# Reshaping a minibinder against a Cytophagales methyltransferase domain protein

The starting design was a 64-residue minibinder that set two helices and their connecting loop against a methyltransferase domain-containing protein from Cytophagales. All structures and binding outcomes here came from computer prediction, and none was measured in a lab.

Target: MELSLAIRLIEKGIPPSSDSQTWMDLGAGKGLFTNALASLLPPNSTVYAIDKDPVALRGLTLSNAVITLKKLQKDFVSYDLDAIVANGVLMANALHYVSNKMVFLRQLKKHFSPGSRLIVVEYDTDRANAWVPYPIRYTSLQSLLEQSGFRAVAKMDETPSIFNNNLMYSAVAVYGDDR

Starting binder: GLSYKEQKDMIKKLGKDVMEEYHGSPEQPEAKKVLDALQKILEELEREHRRRNGDDDDDDDRYR

Computed backbone of the complex, before any changes:
């Protein structure tokens, strides 16, 4: 996947702001979406790149970054996360590793304040495989997020995926009341 | 040799790399064939592991 496609998938979920922001990228991997996110944030923002794989984290760098990158070797599936309060959380190809998504979202919300955003990039399918053990199609994600204290849930974009000829979608949700 | 866990982790990583490389690509149909083949290899590896070790009831691969 080209960086330009990763940017297109998530850009509508990042509110315009001149103020620096703090974001968590859960399951950062090789850093494709970490770099996409960093390209969209105002200067002096911070991105926490979180992955259990220390080899992936060692290789992760930001291009053109006036963005502070903080790498954390943590397993987000087991809720092993630092006490960080964030303006947003990105889960690109990461939420499908979580079996009990409702329980996970209850823990994840501890990192949010009202108006914080969750961005999800996932496969629009119910069909699991070894790489996507707990898939969630967009309509199910929308219902789950609405039940979990998120509002303004929307699909931002779609792209072809190699998985069962289904689309990959990007979605955004806003935490808490509209204040 | 590689242990069962190491072989499983390697196959999962290969499939993940294929998925990440070819999303949004015109070459997706060929990449899907590779991913399907890796899935079959992983399933056979898991069946062999269960039969060798007897850690679980091996009947759950077919019937009990």
């Amino acid at each position: 996947m080209e960086l330009s496609l990763a940017i297109r998938l998530i850009e509508k979920g990042i509110p315009p702001s001149s103020d620096s922001q703090t974001w968590m990228d859960l399951g950062a991997g090789k850093g494709l979406f970490t770099n996409a996110l960093a390209s969209l944030l105002p200067p002096n923002s911070t991105v926490y790149a979180i992955d259990k794989d220390p080899v992936a984290l060692r290789g992760l760098t930001l291009s053109n970054a006036v963005i502070t990158l903080k790498k954390l070797q943590k397993d987000f599936v087991s809720y092993d996360l630092d006490a960080i309060v964030a303006n947003g959380v990105l889960m690109a190809n990461a939420l499908h590793y979580v079996s009990n998504k409702m329980v996970f979202l209850r823990q994840l919300k501890k990192h949010f304040s009202p108006g914080s955003r969750l961005i999800v990039v996932e496969y629009d399918t119910d069909r699991a495989n070894a790489w996507v053990p707990y898939p969630i199609r967009y309509t199910s994600l929308q219902s789950l997020l609405e039940q979990s204290g998120f509002r303004a849930v929307a699909k931002m974009d779609e792209t072809p995926s190699i998985f069962n000829n289904n689309l990959m979608y990007s979605a955004v949700a806003v935490y808490g009341d509209d204040r | 040799g590689l242990s069962y866990k190491e072989q499983k982790d390697m196959i999962k990583k290969l499939g993940k790399d294929v998925m990440e490389e070819y999303h949004g690509s015109p070459e997706q149909p060929e990449a899907k064939k590779v991913l399907d083949a890796l899935q079959k290899i992983l399933e056979e590896l898991e069946r062999e592991h269960r039969r060798r070790n007897g850690d679980d009831d091996d009947d759950d691969d077919r019937y009990r």

The binder's M19, L35, L38 and Q39 gathered around the target's W131, while its M19, H23, Q28, A31 and L35 lay against the target's I162. Binder K12 hydrogen-bonded to W131 through the backbone, binder E20 and E21 made backbone hydrogen bonds with target M1, and binder D17 formed a salt bridge with target K30.

Each trial was made on the baseline, meaning the best design so far, and compared with it.

## Trial 1: K32H

K32H replaced a lysine in the second helix that grazed the target's I162, N164 and N165. Predicted binding was essentially unaffected, and the baseline stayed.

The histidine rested on target N164 and binder Y22 gained contact with target I162, but binder Q28 left I162. These exchanges may have cancelled out.

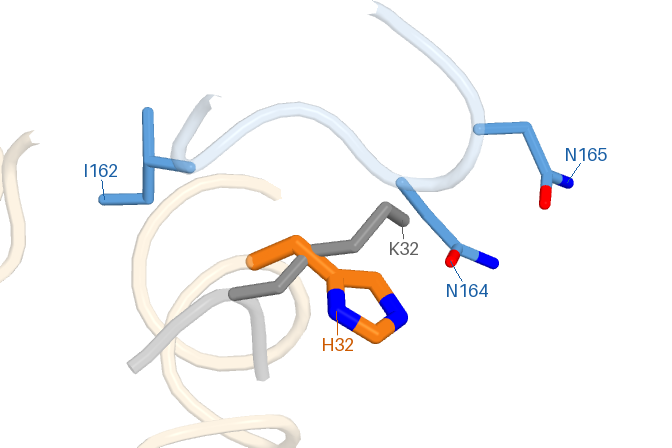
K32H beside target I162, N164 and N165, with the old side chain gray, the new one orange and target residues blue. Only one of the repeated predictions is pictured each time, with dashes for its possible hydrogen bonds; only those that persist from model to model count as bonds in the text.

## Trial 2: G24Y and L42I

G24Y altered a loop glycine lightly touching target L5 and P160, and L42I a second-helix leucine just reaching target A130. Owing to these changes, the complex was predicted to weaken, and neither was kept.

The model could not place this variant reliably, so its contacts offered no explanation. Glycine permits turns that other residues resist, but either change could have been responsible.

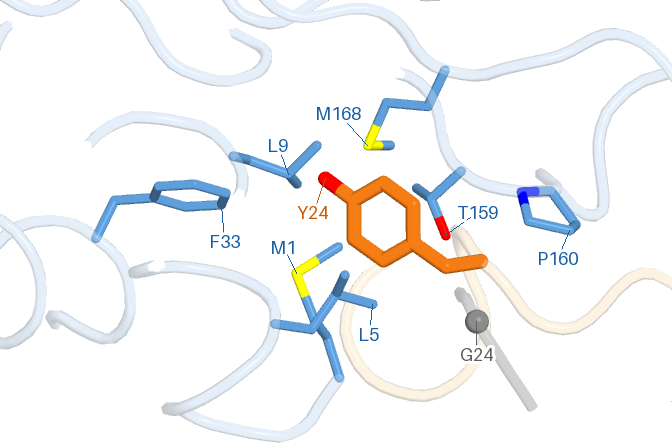
G24Y, with the variant laid onto the earlier pose, near target L5, L9, F33 and P160.

## Trial 3: K32G and L35I

K32G removed the lysine side chain near target I162, N164 and N165, while L35I altered a second-helix leucine lying against target W131 and I162. In this variant, the binder's predicted hold was far stronger, and it became the baseline.

The binder shifted. Its I35 now met target W131 and F163, and its G32 skimmed I162. Binder K16 paired with target D53 and binder P26 met target P160, although binder M19 and Q28 left I162. Removing a long side chain and moving a branch point may have seated the helix better, but neither change was tested alone.

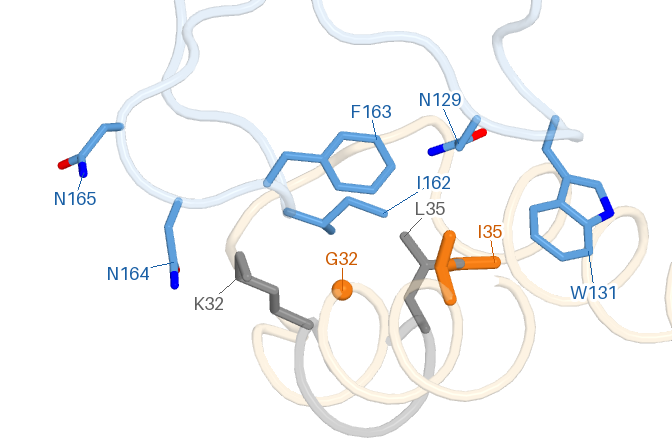
L35I and K32G beside target W131, I162, F163 and N164.

## Trial 4: H23T

H23T changed a loop histidine that by now only brushed target M1, N93, Y123 and M168. Given this change, the model expected improved binding, and the variant became the baseline.

The pose moved again, with T23 settling against target M1. Binder M19 traded target Y123 for I162, and binder E20 gained a backbone hydrogen bond with target M1 and a salt bridge with target K30. The salt bridge to target D53 disappeared. The smaller threonine probably let the loop nestle against the target's N-terminus.

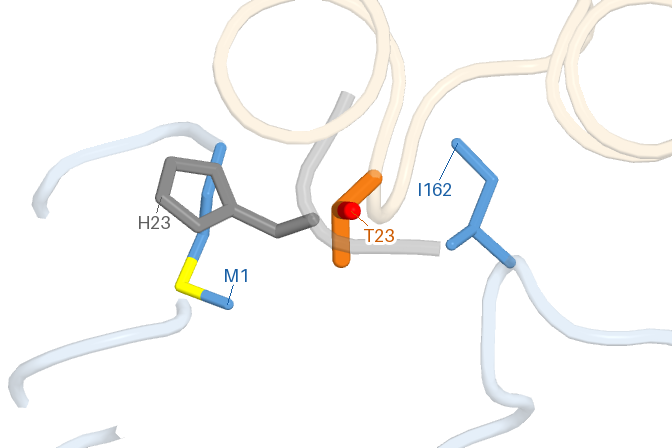
H23T near target M1 and I162, with the old binder laid onto the new pose.

## Trial 5: E21N

Next came E21N, at a first-helix glutamate in faint contact with target M1. Modelled binding was about the same, so the baseline stood.

The asparagine found no lasting partner, suggesting that the glutamate's charge had contributed little.

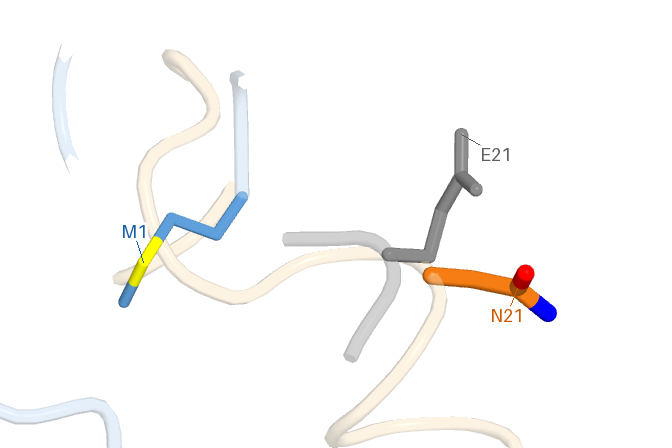
E21N near target M1.

## Trial 6: K12W and M19F

Both changes lay in the first helix. K12W replaced a lysine with a backbone hydrogen bond to target W131, and M19F a methionine nestled among target W131, I162 and F163. With both in place, the predicted complex weakened sharply, and they were dropped.

W12 kept the backbone bond and packed against target A130 and W131, while F19 added target Y123 and V132. However, binder I35 lost target F163, and binder Q28 lost its hydrogen bond to target P160. One or both rigid rings may have pushed the second helix out of place. More contacts need not mean a better fit.

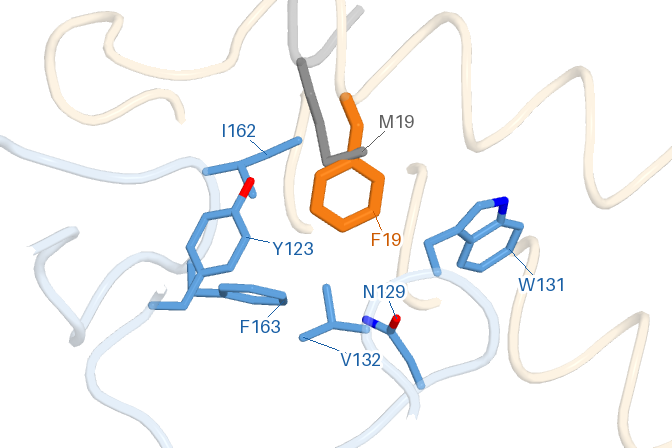
M19F among target Y123, W131, V132, I162 and F163.

## Trial 7: E21Y

E21Y put an aromatic ring in place of the glutamate grazing target M1. The variant's computed hold was practically unchanged, and the baseline remained.

Tyrosine also only grazed M1. Together with E21N, this suggested a tolerant position at the edge of the interface.

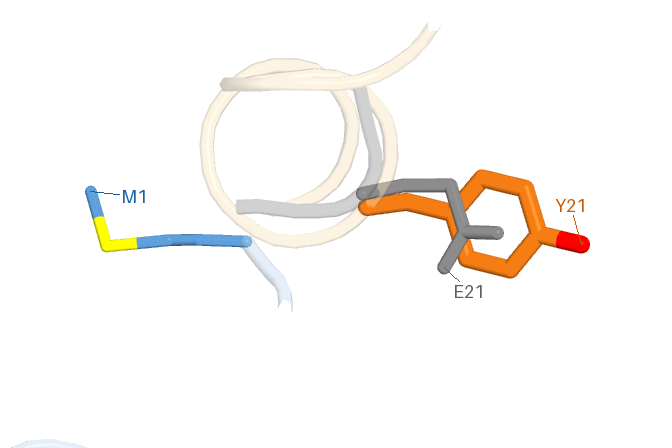
E21Y near target M1.

## Trial 8: E20V and A31V

E20V removed the first-helix glutamate that paired with target K30 and made a backbone bond to target M1. A31V enlarged a second-helix alanine just touching target I162. Given this pair, the model expected diminished binding, and it was set aside.

V20 lost both polar links, while V31 pressed against target I162. The lost links, crowding at position 31 or valine's poor helix propensity could each have contributed.

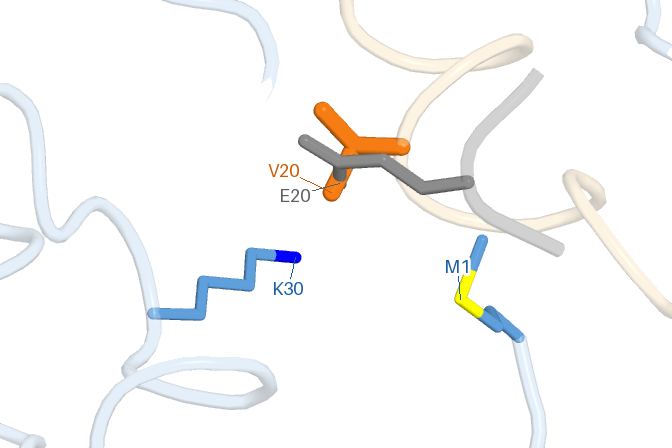
E20V near target M1 and K30.

## Trial 9: Q28M

Q28M concerned a second-helix glutamine that hydrogen-bonded to the backbone of target P160 and S161 and leaned on I162. Binding was predicted to be largely unaffected, and glutamine was retained.

Methionine cannot donate those hydrogen bonds, but it lay along all three target residues, and binder I35 gained contact with I162. Nonpolar packing apparently made up the difference.

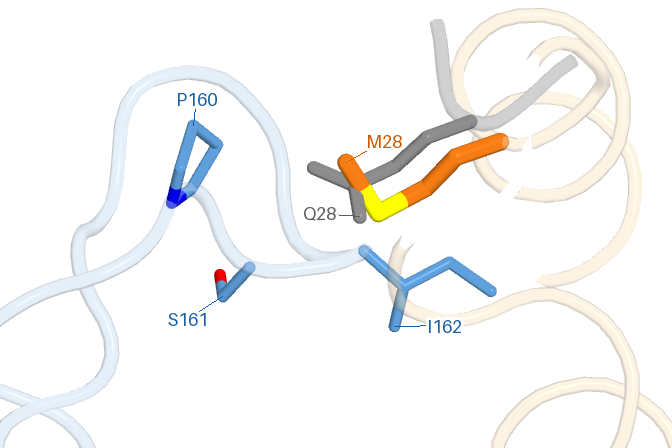
Q28M against target P160, S161 and I162.

## Trial 10: E20W and E21A

E20W replaced the glutamate linked to target M1 and K30, and E21A trimmed its neighbour, which skimmed M1. Owing to these changes, the modelled complex weakened greatly, and the baseline held.

W20 lay against target K30 without either polar link. The binder shifted, its T23 leaving target M1 and its Q28 losing both hydrogen bonds. Since position 21 had tolerated other changes, the bulky tryptophan was the likelier cause, though it was not isolated.

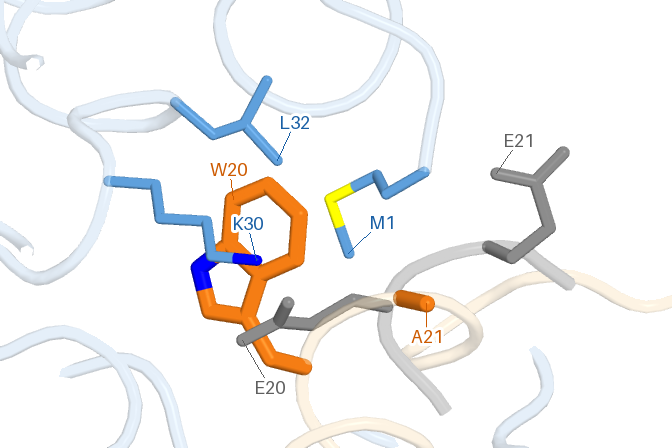
E20W and E21A near target M1, K30 and L32.

## Trial 11: E20R

E20R reversed the charge of the glutamate tied to target K30 and M1. In this variant, the predicted hold was weaker, and the change was discarded.

The binder moved, with R20 pairing with target D53 and binder E21 taking over target K30. Binder M19 lost target I162, and binder T23 lost target M1. A long positive side chain beside K30 may have favored a pose with new salt bridges but poorer packing.

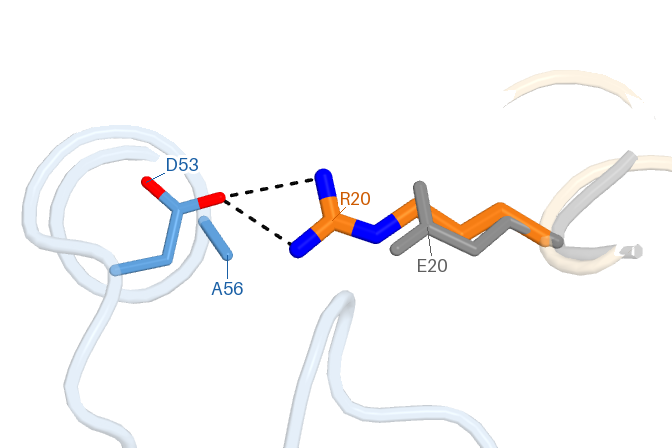
R20 of the E20R variant near target D53 and A56, with the old binder laid onto the new pose.

## Trial 12: M19Y and G24F

M19Y replaced the methionine against target W131, I162 and F163, and G24F the loop glycine just reaching target L5. Given these changes, the model expected greatly diminished binding, and neither was carried forward.

Y19 added target Y123 and V132 and hydrogen-bonded to target N129. F24 entered a hydrophobic patch including target L5, L9 and F33. Yet the pose shifted, and binder E20 and T23 both lost their links to target M1. Accommodating the rings probably cost more than it gained, though their effects could not be separated.

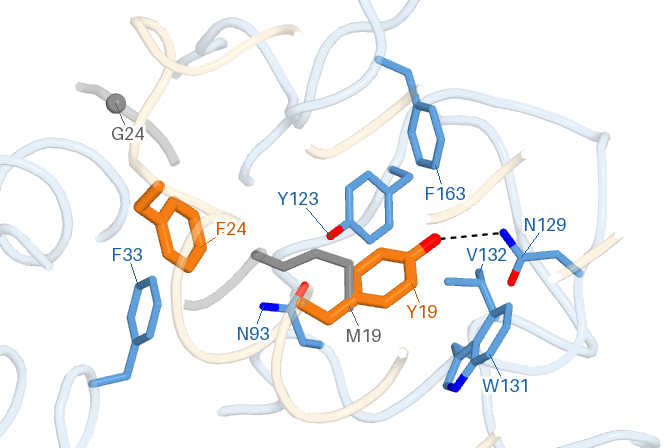
M19Y and G24F with target F33, Y123, N129, W131 and F163.

## Trial 13: E20I

E20I put a branched hydrocarbon in place of the glutamate bound to target M1 and K30. Predicted binding was little affected, and the baseline stayed.

I20 merely brushed target M1, while binder K16 gained a hydrogen bond to target Y97. The salt bridge therefore seemed dispensable, and its loss alone could not explain the earlier results at position 20. Tryptophan and arginine had both appeared in shifted poses, which may have mattered more.

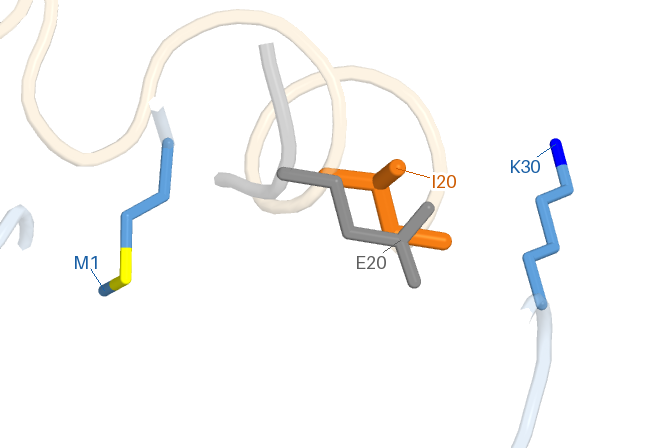
E20I near target M1 and K30.

## Trial 14: V18I

V18I lengthened a first-helix valine that had no consistent contact with the target. Owing to this change, the complex was predicted to strengthen, and the variant became the baseline.

I18 only just reached target I162, too little to explain the gain clearly. The extra carbon may have filled a small gap or steadied the binder's own helices.

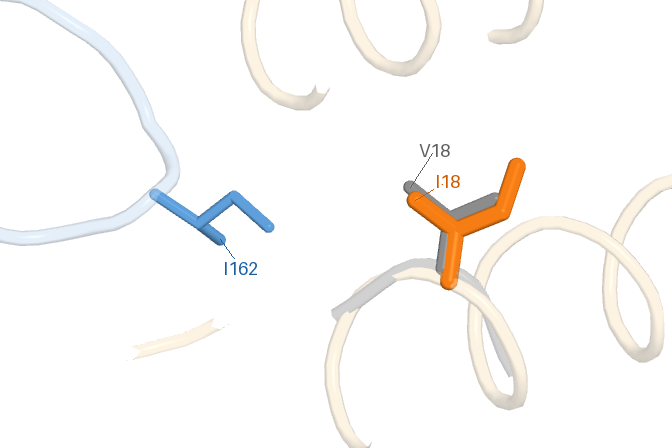
V18I near target I162.

## Trial 15: Y22L

Y22L replaced a first-helix tyrosine lightly touching target I162. The variant's modelled hold was far weaker, and tyrosine was kept.

Leucine touched I162 just as lightly, but the binder shifted. Its E20 and T23 lost their links to target M1, and its Q28 lost the bond to target P160. The tyrosine may have braced the binder's turn, a role that target contacts would not reveal.

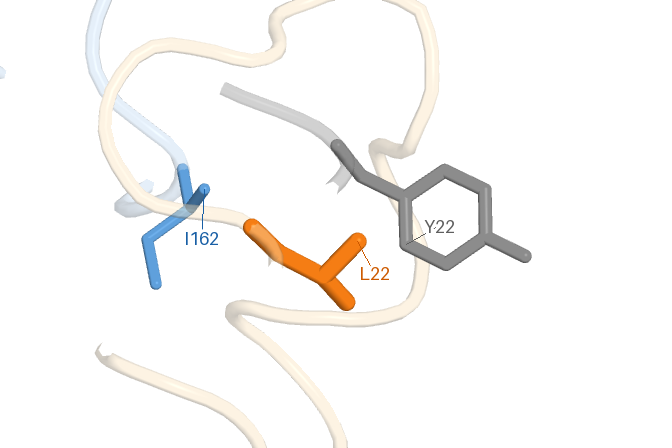
Y22L near target I162.

## The final design

The best design came from trial 14 and carried V18I, H23T, K32G and L35I. Its interface was confidently modelled, and its predicted binding was far better than at the start.

Final binder: GLSYKEQKDMIKKLGKDIMEEYTGSPEQPEAGKVIDALQKILEELEREHRRRNGDDDDDDDRYR

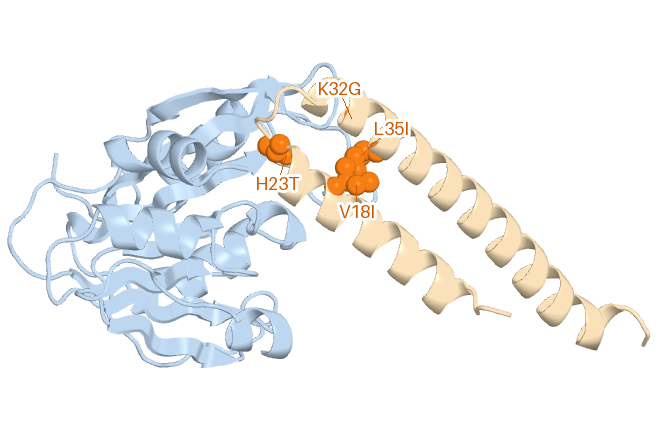
The final complex, with the target pale blue, the binder pale orange and side chains that differ from the start as orange spheres.

## What this target wants from a binder

The predictions favor aliphatic side chains around the target's W131, I162 and F163, supplied by binder M19, A31, I35, L38 and L42. Hydrogen bonds from binder K12 to target W131, and from binder Q39 to the backbone of target A130, border this patch.

On the binder, they also favor isoleucine at 18, tyrosine at 22, a compact threonine at 23 against target M1, and glycine at 32 together with isoleucine at 35. Position 28 accepts glutamine or methionine along target P160 to I162, position 20 accepts glutamate or isoleucine, and position 21 is permissive.

The predictions argue against arginine at binder position 20 and leucine at 22. Aromatic rings at 12, 19, 20 and 24, and valines at 20 and 31, also warrant caution, although each was tried only alongside another change. Overall, they favor modest adjustments that seat the helices well over large side chains that add contacts while disturbing the fit.